Client: The target is the NrdI family protein from Limosilactobacillus.
Target sequence: MDNKRIKIVYMSFSGNVRSFTHRLQEYATQQHHLNNENPLIDLLEISEETLPTESDSKFFVLLPTYMIGGSRFTPTLTEILTTPMHDYLESYDNVKRCAGIIGSGNLTLGKMYVITAKTYAKEYGLPLLDAFESRGTTRDIERIYKILTDKANEDSLM
Starting binder: DMLAILYEIEELARRLIKQGKKMRDITEEDLAGFTPEDVAIFLFFFVMIKKHPDYTVEDFLKEFQ

A model of the two together, with the target as the first chain:
Amino acid sequence: MDNKRIKIVYMSFSGNVRSFTHRLQEYATQQHHLNNENPLIDLLEISEETLPTESDSKFFVLLPTYMIGGSRFTPTLTEILTTPMHDYLESYDNVKRCAGIIGSGNLTLGKMYVITAKTYAKEYGLPLLDAFESRGTTRDIERIYKILTDKANEDSLM
Amino acid sequence: DMLAILYEIEELARRLIKQGKKMRDITEEDLAGFTPEDVAIFLFFFVMIKKHPDYTVEDFLKEFQ
């Protein structure tokens, strides 16, 4: 019996990414019930309080870009710079197990709305696979689930 | 003025890199006067200039416009 699983490591500032990743996980469970070949999703949230551990599997990263008005608290510099995710990827060589990055943002200037995810993609030579605005829509969830499952299948053939 | 801010960001990133600062060594004082959004743009320049010392505001504008 094949219980495929996709791991997503993410940060969330205002809860937008957390909401998206949980809805994506629910969607994955529904898809798995329809066809066992559709993978389930495991989530790992990273914050300033997270001690990095070695990932036991390949994973995808989901990163927000800070948005004015999206947070109900004043973020710290390390939150804005996403230092905890940088530390996670650099610890135990976890970056070697990262298959790609999904970006989130809500910048009115369009193209810069996922600049943080793009920064990581450029820094580590990883693919920026997709992006969504704010909490993301149902169509974003469906689209991203397919992108992640297609990417996971490519890696298993290699 | 967005363009002026971008040039300030480039200059700051180059200065901090020349000082040997790593991302974790960057302080609020280093970034005084920047909005959180400007800090996100700064991170991009910091990473890009460290890897590609000839990266410029003009390259950024080509990529993001």
């Amino acid at each position: 019996m094949d219980n495929k699983r996709i791991k997503i490591v993410y940060m969330s500032f205002s809860g937008n990414v957390r909401s998206f990743t949980h809805r994506l996980q629910e969607y994955a469970t529904q898809q798995h019930h329809l066809n066992n070949e559709n993978p389930l999703i495991d989530l790992l949230e990273i914050s300033e309080e997270t001690l990095p551990t070695e990932s036991d599997s390949k994973f995808f990263v989901l990163l927000p870009t800070y948005m004015i008005g999206g947070s109900r608290f004043t973020p710290t510099l390390t939150e804005i710079l996403t230092t905890p995710m940088h530390d996670y990827l650099e610890s135990y060589d976890n970056v070697k197990r990262c298959a790609g990055i999904i970006g989130s943002g809500n910048l009115t200037l369009g193209k810069m709305y996922v600049i943080t995810a793009k920064t990581y993609a450029k820094e580590y030579g990883l693919p920026l696979l997709d992006a969504f605005e704010s909490r993301g829509t149902t169509r974003d969830i469906e689209r991203i689930y397919k992108i992640l499952t297609d990417k996971a299948n490519e890696d298993s053939l290699m | 003025d967005m363009l002026a801010i971008l040039y300030e960001i480039e200059e700051l990133a180059r200065r901090l890199i020349k000082q040997g600062k790593k991302m974790r060594d960057i302080t609020e004082e280093d970034l005084a006067g920047f909005t959180p959004e400007d800090v996100a743009i700064f991170l991009f320049f910091f990473v890009m200039i460290k890897k590609h010392p000839d990266y410029t505001v003009e390259d950024f504008l080509k990529e993001f416009q």

Consultant: Everything here, structures and outcomes alike, is computed, with binding judged by a model's score for the interface; nothing has been measured.

Client: Does the mutant with Glu37 to Val, Val39 to Leu and Phe64 to Glu favour binding or disfavour it? In the starting design, the current lead, Glu37 on helix 2 hydrogen-bonds to the backbone of the target's Ile68 and touches its side chain. Val39, also on helix 2, meets target Ile80 and Leu81, and Phe64 on helix 3 covers target Lys111, Met112, Ile115 and Lys118.

Consultant: Disfavours it, by a wide predicted margin, so the starting design remains the current lead. Val37 finds no lasting partner, Leu39 keeps only Ile80, and Glu64 keeps only Lys111, to which its backbone also hydrogen-bonds. A charged side chain probably suits Met112 and Ile115 poorly, but the three swaps can't be separated.

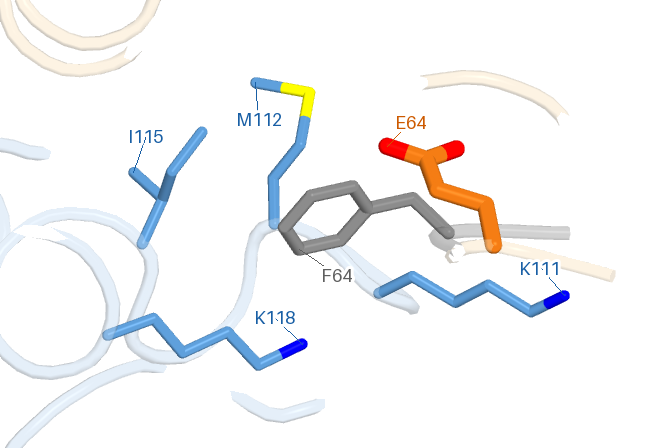
Phe64 to Glu, old side chain gray and new one orange, with target Lys111, Met112, Ile115 and Lys118 in blue. Throughout, dashed lines are the polar contacts of just the one model drawn; the text counts only contacts that most of the models share.

Client: Do Ala40 to Arg, Val47 to Pro and Phe64 to Leu together strengthen the binding? Ala40 on helix 2 only grazes target Thr65, Ile80, Ile115 and Thr116. Val47, further along that helix, meets target Thr119 and Glu123, and Phe64 is as before.

Consultant: No, predicted binding gets much weaker, and the lead is unchanged. The model settles on no dependable placement, so there are no new contacts to read. One plausible culprit is Pro47, since proline tends to disrupt a helix, though the other two swaps may share the blame.

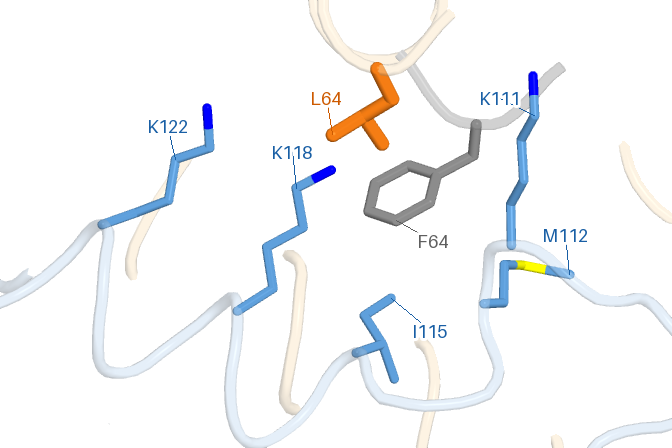
Phe64 to Leu, the variant laid onto the earlier design's pose, with target Lys111, Met112, Ile115, Lys118 and Lys122.

Client: Is Leu43 to Ile a favourable change for binding the target? Leu43 sits on helix 2 against target Leu81 and Thr119.

Consultant: No, it is predicted to be strongly unfavourable, and the lead stays. Ile43 still meets Leu81 but loses Thr119. Elsewhere, the binder's Met23 leaves target His86 and Val39 leaves Leu81, while Glu37 gains Leu109. Ile is as greasy as Leu and differs only in shape, so these contacts explain such a large drop only in part.

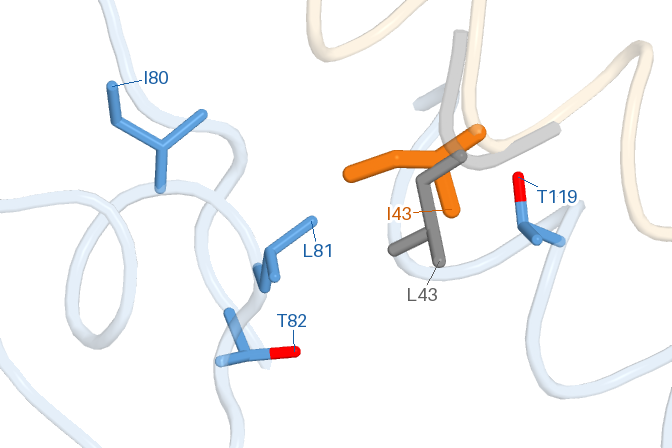
Leu43 to Ile, with target Ile80, Leu81, Thr82 and Thr119.

Client: With Phe44 to Asn, does the binder become less sticky toward the target? Phe44, on helix 2, lies against target Ile115, Thr119 and Lys122.

Consultant: Yes, far less sticky by prediction, so the lead holds. No trustworthy pose emerges for this mutant. The likely reason is that Asn, small and polar, can't replace the broad nonpolar surface of Phe.

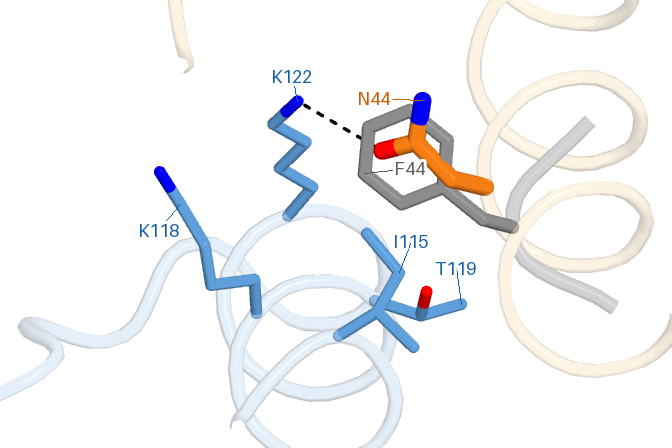
Phe44 to Asn, with target Ile115, Lys118, Thr119 and Lys122.

Client: Would you expect Lys51 to Ser, Phe60 to Met and Glu63 to Asp to help the binder engage the target? Lys51, on helix 2, contacts target Glu123 and hydrogen-bonds to its backbone. On helix 3, Phe60 touches target Met112 and Ile115, and Glu63 forms a salt bridge with target Lys122.

Consultant: No, the mutant should engage much less well, and the lead is kept. Ser51 has no steady contact, Met60 keeps only Met112, and Asp63 swaps the salt bridge for a backbone hydrogen bond to Lys118. Glu37 gains Leu109. Losing the charge pairing with Lys122 may matter, but the swaps came together.

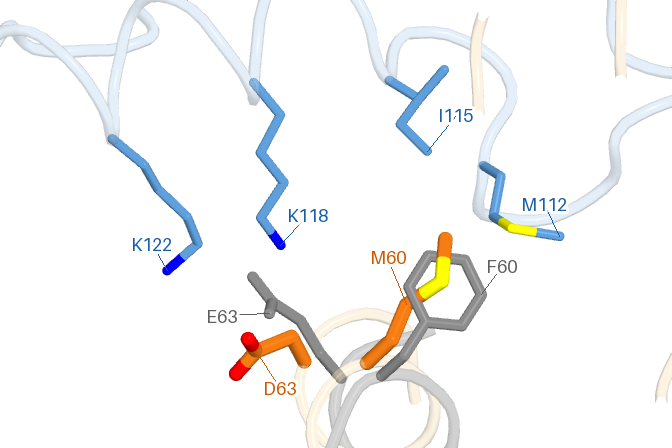
Phe60 to Met and Glu63 to Asp, with target Met112, Ile115, Lys118 and Lys122.

Client: Is the Met48 to Leu mutant predicted to be a weaker binder than the current lead, or a stronger one? Met48 is on helix 2, against target Lys122.

Consultant: Probably neither; the two are predicted to be roughly equal, and the lead stays put. Leu48 touches Lys122 just as Met did, which makes sense for two nonpolar side chains of similar size.

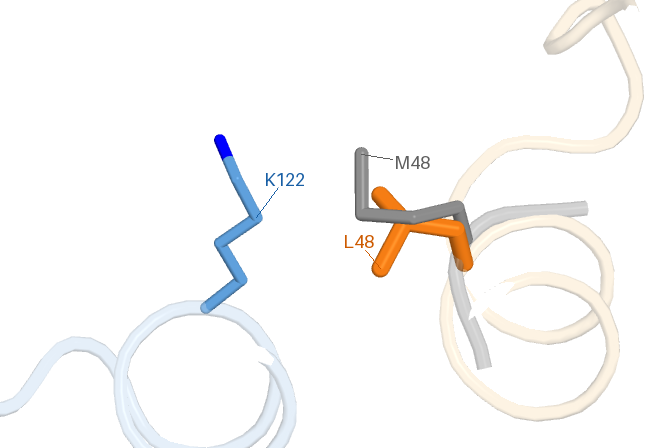
Met48 to Leu, with target Lys122.

Client: Do Leu43 to Gln, Lys51 to Arg and Gln65 to Arg favour binding or disfavour it? Leu43 and Lys51 have the contacts already described, and Gln65, in the loop after helix 3, hydrogen-bonds through its backbone to target Lys111.

Consultant: They disfavour it in the predictions, plainly though not drastically, and the lead is unchanged. Arg51 and Arg65 keep their predecessors' contacts. Gln43 hydrogen-bonds to the backbone of Leu81 but loses Thr119, and Met23 loses His86. Polar Gln may fit less well beside Leu81, yet most contacts survive, so the cause is unclear.

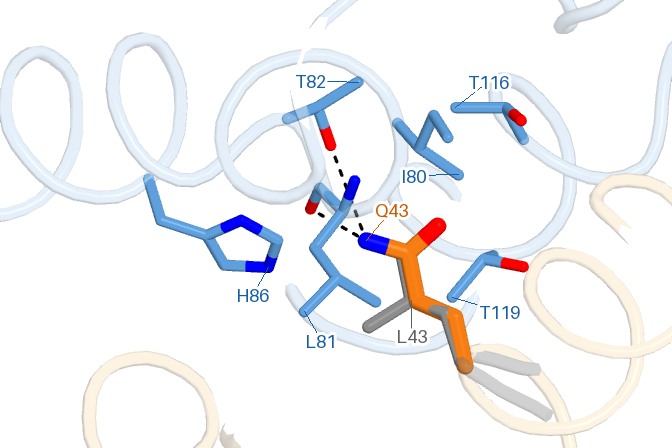
Leu43 to Gln, with target Ile80, Leu81, Thr82, His86, Thr116 and Thr119.

Client: Does combining Leu43 to Ile, Phe44 to His and Phe64 to Trp strengthen the binding? In the current lead, Leu43 meets target Leu81 and Thr119; Phe44 meets Ile115, Thr119 and Lys122; and Phe64 meets Lys111, Met112, Ile115 and Lys118.

Consultant: No, it is predicted to weaken binding greatly, so the lead stands. The whole pose shifts. Ile43 loses Thr119, His44 touches Ile115 and hydrogen-bonds to Thr119 but leaves Lys122, and Trp64 gives up only Lys111. Met23, Pro36 and Val39 also lose contacts. Ile43 is a suspect, having done badly alone, but the other two swaps aren't cleared.

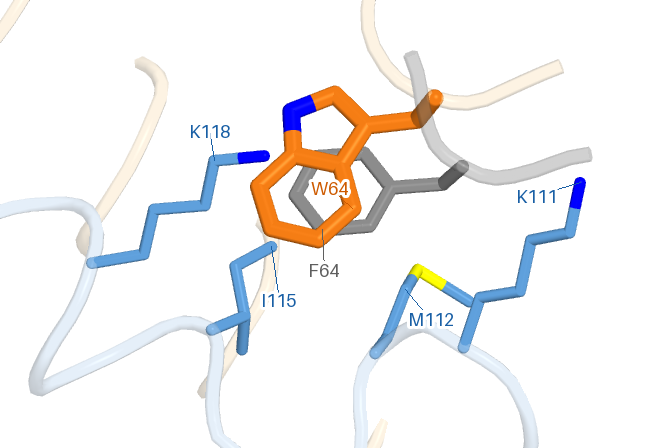
Phe64 to Trp, with target Lys111, Met112, Ile115 and Lys118.

Client: Is Glu63 to Ala, on its own, a favourable change? Glu63 is the helix 3 residue paired with target Lys122.

Consultant: No, strongly unfavourable by prediction, and the lead is retained. The model gives no reliable pose. Ala has no charge to offer Lys122, which is probably what hurts.

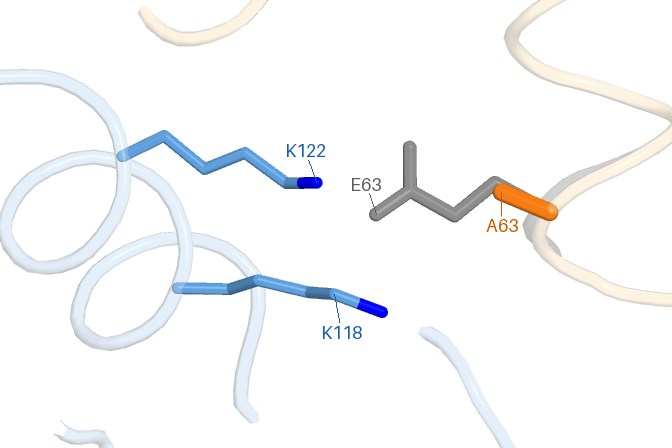
Glu63 to Ala, the variant laid onto the earlier design's pose, with target Lys118 and Lys122.

Client: With Met2 to Ile, Pro36 to Glu and Lys51 to Gln, does the binder become less sticky? Met2 on helix 1 has no steady target contact, Pro36 on helix 2 touches target Tyr66 and Ile80, and Lys51 holds Glu123.

Consultant: Yes, much less sticky in the predictions, and the lead remains. Ile2 still touches nothing. Glu36 actually adds Ile68 to its neighbours, while Gln51 keeps the backbone hydrogen bond but no longer lies against Glu123. Gln lacks the positive charge that suits Glu123, a possible factor that this trio can't isolate.

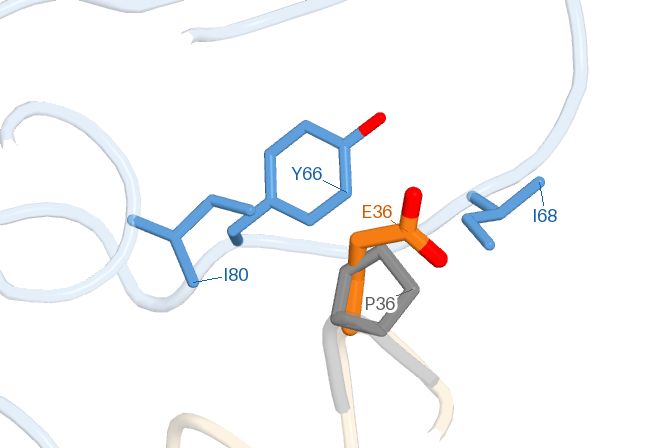
Pro36 to Glu, with target Tyr66, Ile68 and Ile80.

Client: Would you expect Met23 to Arg to help? Met23 sits in a loop against target His86.

Consultant: Yes, it should help: predicted binding improves, and this mutant becomes the current lead. Arg23 keeps His86 and adds a hydrogen bond to Tyr120 and a salt bridge with Glu123, though Phe44 loses Lys122. The new positive charge facing Glu123 is the likely benefit.

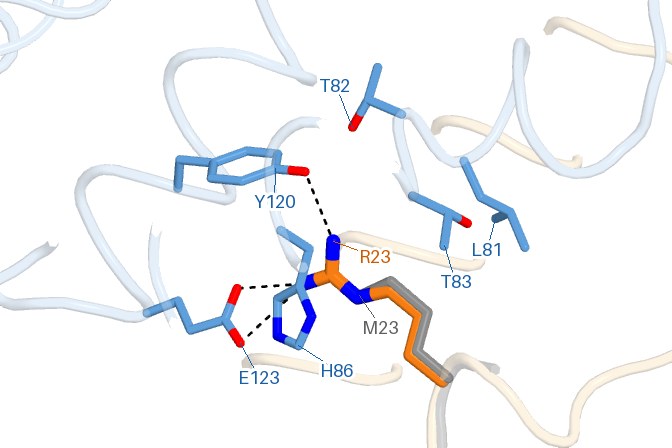
Met23 to Arg, with target Leu81, Thr82, Thr83, His86, Tyr120 and Glu123.

Client: Starting from that Arg23 lead, is Glu28 to Gln predicted to give a weaker binder or a stronger one? Glu28 is a loop residue resting on target Leu77.

Consultant: Probably neither; the predictions put them level, so the Arg23 design stays the lead. Gln28 makes only light contact with Leu77. Since Leu77 is nonpolar, it probably gains little from the charge on Glu.

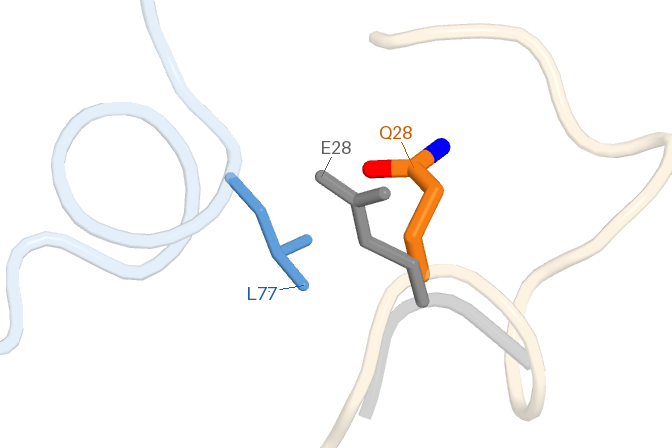
Glu28 to Gln, with target Leu77.

Client: Do Glu37 to Leu, Val39 to Ile and Ala40 to Leu favour binding or disfavour it? In this lead, Glu37 touches target Ile68, Val39 meets Ile80 and Leu81, and Ala40 just brushes Ile80, Ile115 and Thr116.

Consultant: They favour it in the predictions, and the triple mutant is the new lead. Ile39 adds Leu77 to its contacts and Leu40 now rests firmly on Ile80, while Leu37 only skims Leu109 and Met112. Arg23 gains a hydrogen bond to the backbone of Leu81 and contact with Tyr120; Ile41 loses Ile115. More nonpolar bulk near Ile80 probably helps, but credit can't be divided.

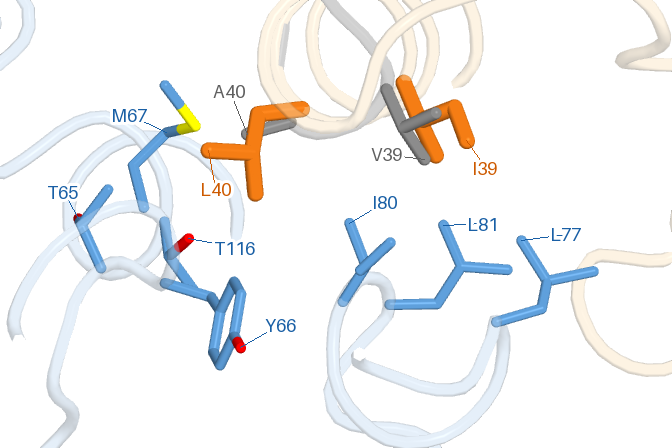
Val39 to Ile and Ala40 to Leu, with target Thr65, Tyr66, Met67, Leu77, Ile80, Leu81 and Thr116.

Client: Do Glu28 to Met, Leu43 to Ile and Glu63 to Gln strengthen binding from there? Glu28 rests on Leu77, Leu43 meets Leu81 and Thr119, and Glu63 pairs with Lys122.

Consultant: No, predicted binding gets far weaker, and the lead is unchanged. Met28 keeps Leu77, Ile43 loses Thr119, and Gln63 hardly reaches Lys122. Arg23 also drops its hydrogen bond to Tyr120, and Ile39 leaves Leu81. The missing charge at 63 is a reasonable suspect, alongside Ile43.

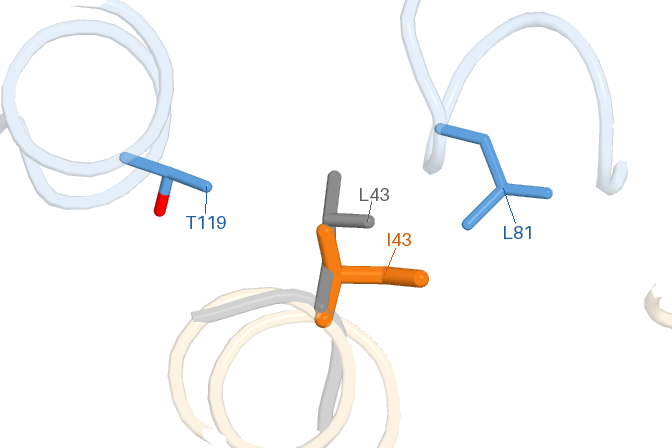
Leu43 to Ile, with target Leu81 and Thr119.

Client: Is the set Leu43 to Ala, Phe44 to Tyr and Met48 to Ser favourable? Leu43 still meets Leu81 and Thr119, Phe44 now touches Ile115 and Thr119, and Met48 touches Lys122.

Consultant: Yes, favourable by prediction, and this mutant takes over as the lead. Ala43 barely contacts Leu81 and Thr119. Tyr44 keeps both of Phe's partners, adds Lys118 and hydrogen-bonds to Lys122, as does Ser48. The extra polar contacts with Lys122 may outweigh what Ala43 gives up, though no swap was tested alone.

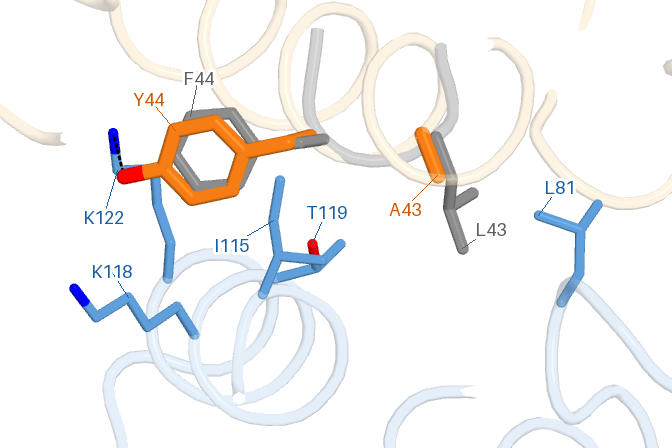
Phe44 to Tyr and Leu43 to Ala, with target Leu81, Ile115, Lys118, Thr119 and Lys122.

Client: With Glu28 to Trp, Leu37 to Met and Ile39 to Leu, does this lead become less sticky? Glu28 rests on Leu77, Leu37 skims Leu109 and Met112, and Ile39 covers Leu77, Ile80 and Leu81.

Consultant: Yes, far less sticky in the predictions, so the lead stays. Trp28 reaches Thr76, Leu77 and Ile80, Met37 touches Leu109, and Leu40 gains Ile115. But Leu39 keeps only Ile80, Arg23 loses Tyr120 and Pro36 loses Ile80. The gains evidently don't compensate, and the contacts don't show which swap is to blame.

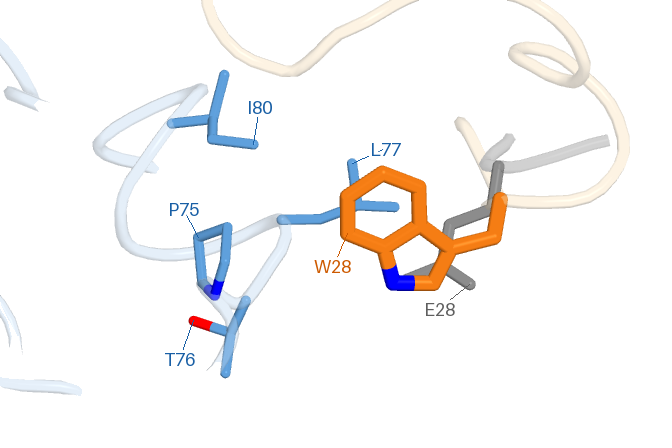
Glu28 to Trp, with target Pro75, Thr76, Leu77 and Ile80.

Client: Would you expect Phe60 to Tyr to help? Phe60, on helix 3, lies against Met112 and Ile115.

Consultant: No, engagement seems unaffected in the predictions, and the lead is kept. Tyr60 touches the same two residues more lightly. It is still aromatic and of similar size, which probably explains the tie.

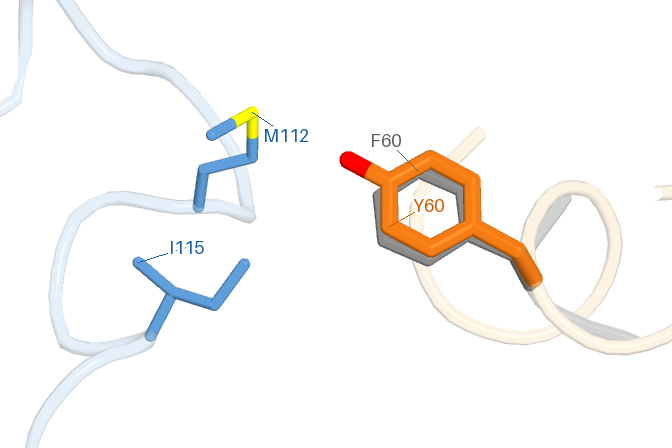
Phe60 to Tyr, with target Met112 and Ile115.

Client: Is the mutant with Arg23 to Ser, Glu28 to Asp and Phe64 to Gln predicted to be a weaker binder than the lead, or a stronger one? Arg23 contacts His86 and Tyr120, hydrogen-bonds to the backbone of Leu81 and pairs with Glu123. Glu28 rests on Leu77, and Phe64 covers Met112, Ile115 and Lys118.

Consultant: Much weaker, by prediction, and the lead stands. Ser23 touches only Leu77, Asp28 just grazes Thr76, and Gln64 keeps Met112 and hydrogen-bonds to Lys118. Leu31 and Pro36 lose contacts, while Ile26, Leu40 and Phe42 gain some. Ser can't supply Arg's charge for Glu123, a probable part of the loss.

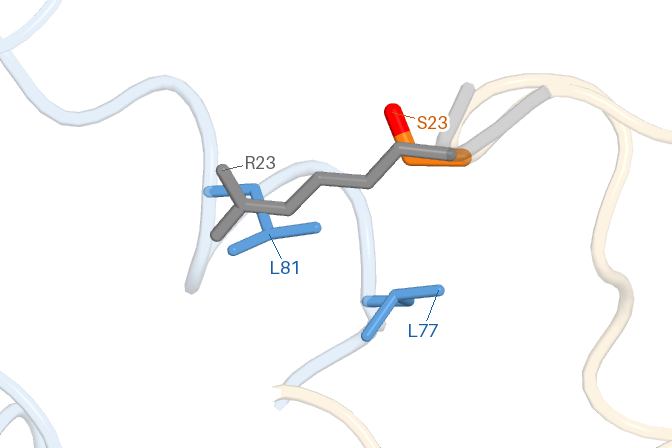
Arg23 to Ser, the old binder laid onto the new pose, with target Leu77 and Leu81.

Client: Which design is best overall?

Consultant: The one with Ala43, Tyr44 and Ser48, which also carries Arg23, Leu37, Ile39 and Leu40. It is predicted to bind far better than the starting design.
Best design: DMLAILYEIEELARRLIKQGKKRRDITEEDLAGFTPLDILIFAYFFVSIKKHPDYTVEDFLKEFQ

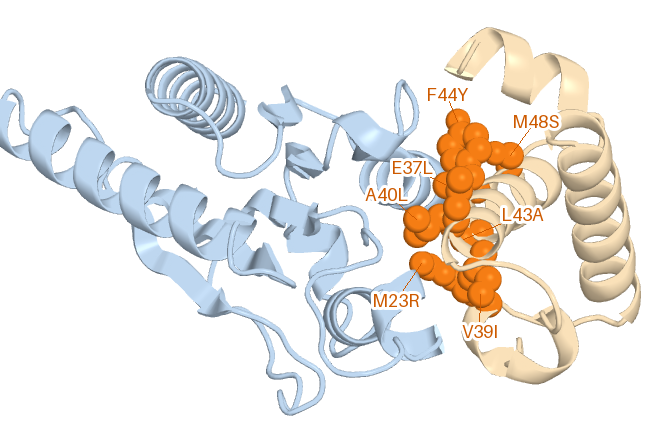
The whole final complex, target pale blue and binder pale orange, with the side chains that differ from the start as orange spheres.

Client: So what does this target want from a binder?

Consultant: The predictions favor a nonpolar centre ringed by matched charges. At 44, use an aromatic: Phe works, Tyr belongs to the best design, and Asn alone fails badly. At 60, Phe and Tyr do equally well. Phe is the safe choice at 64, where every replacement came in a losing group. Ile39 and Leu40 suit the target's Leu77, Ile80 and Leu81.

For charge, keep Glu63 opposite Lys122, since Ala alone costs a great deal, and put Arg at 23 to face Glu123. Lys51 is best left alone, although its replacements were never tested singly. Positions 28 and 48 look more forgiving: Gln28 and Leu48 each change little, and Ser48 sits in the best design.

Avoid Ile at 43, which fails alone and in company; Leu is sound there, and Ala is accepted in the best design. Be wary of proline at 47 and of polar or charged residues at 64, while remembering that those warnings come from grouped swaps.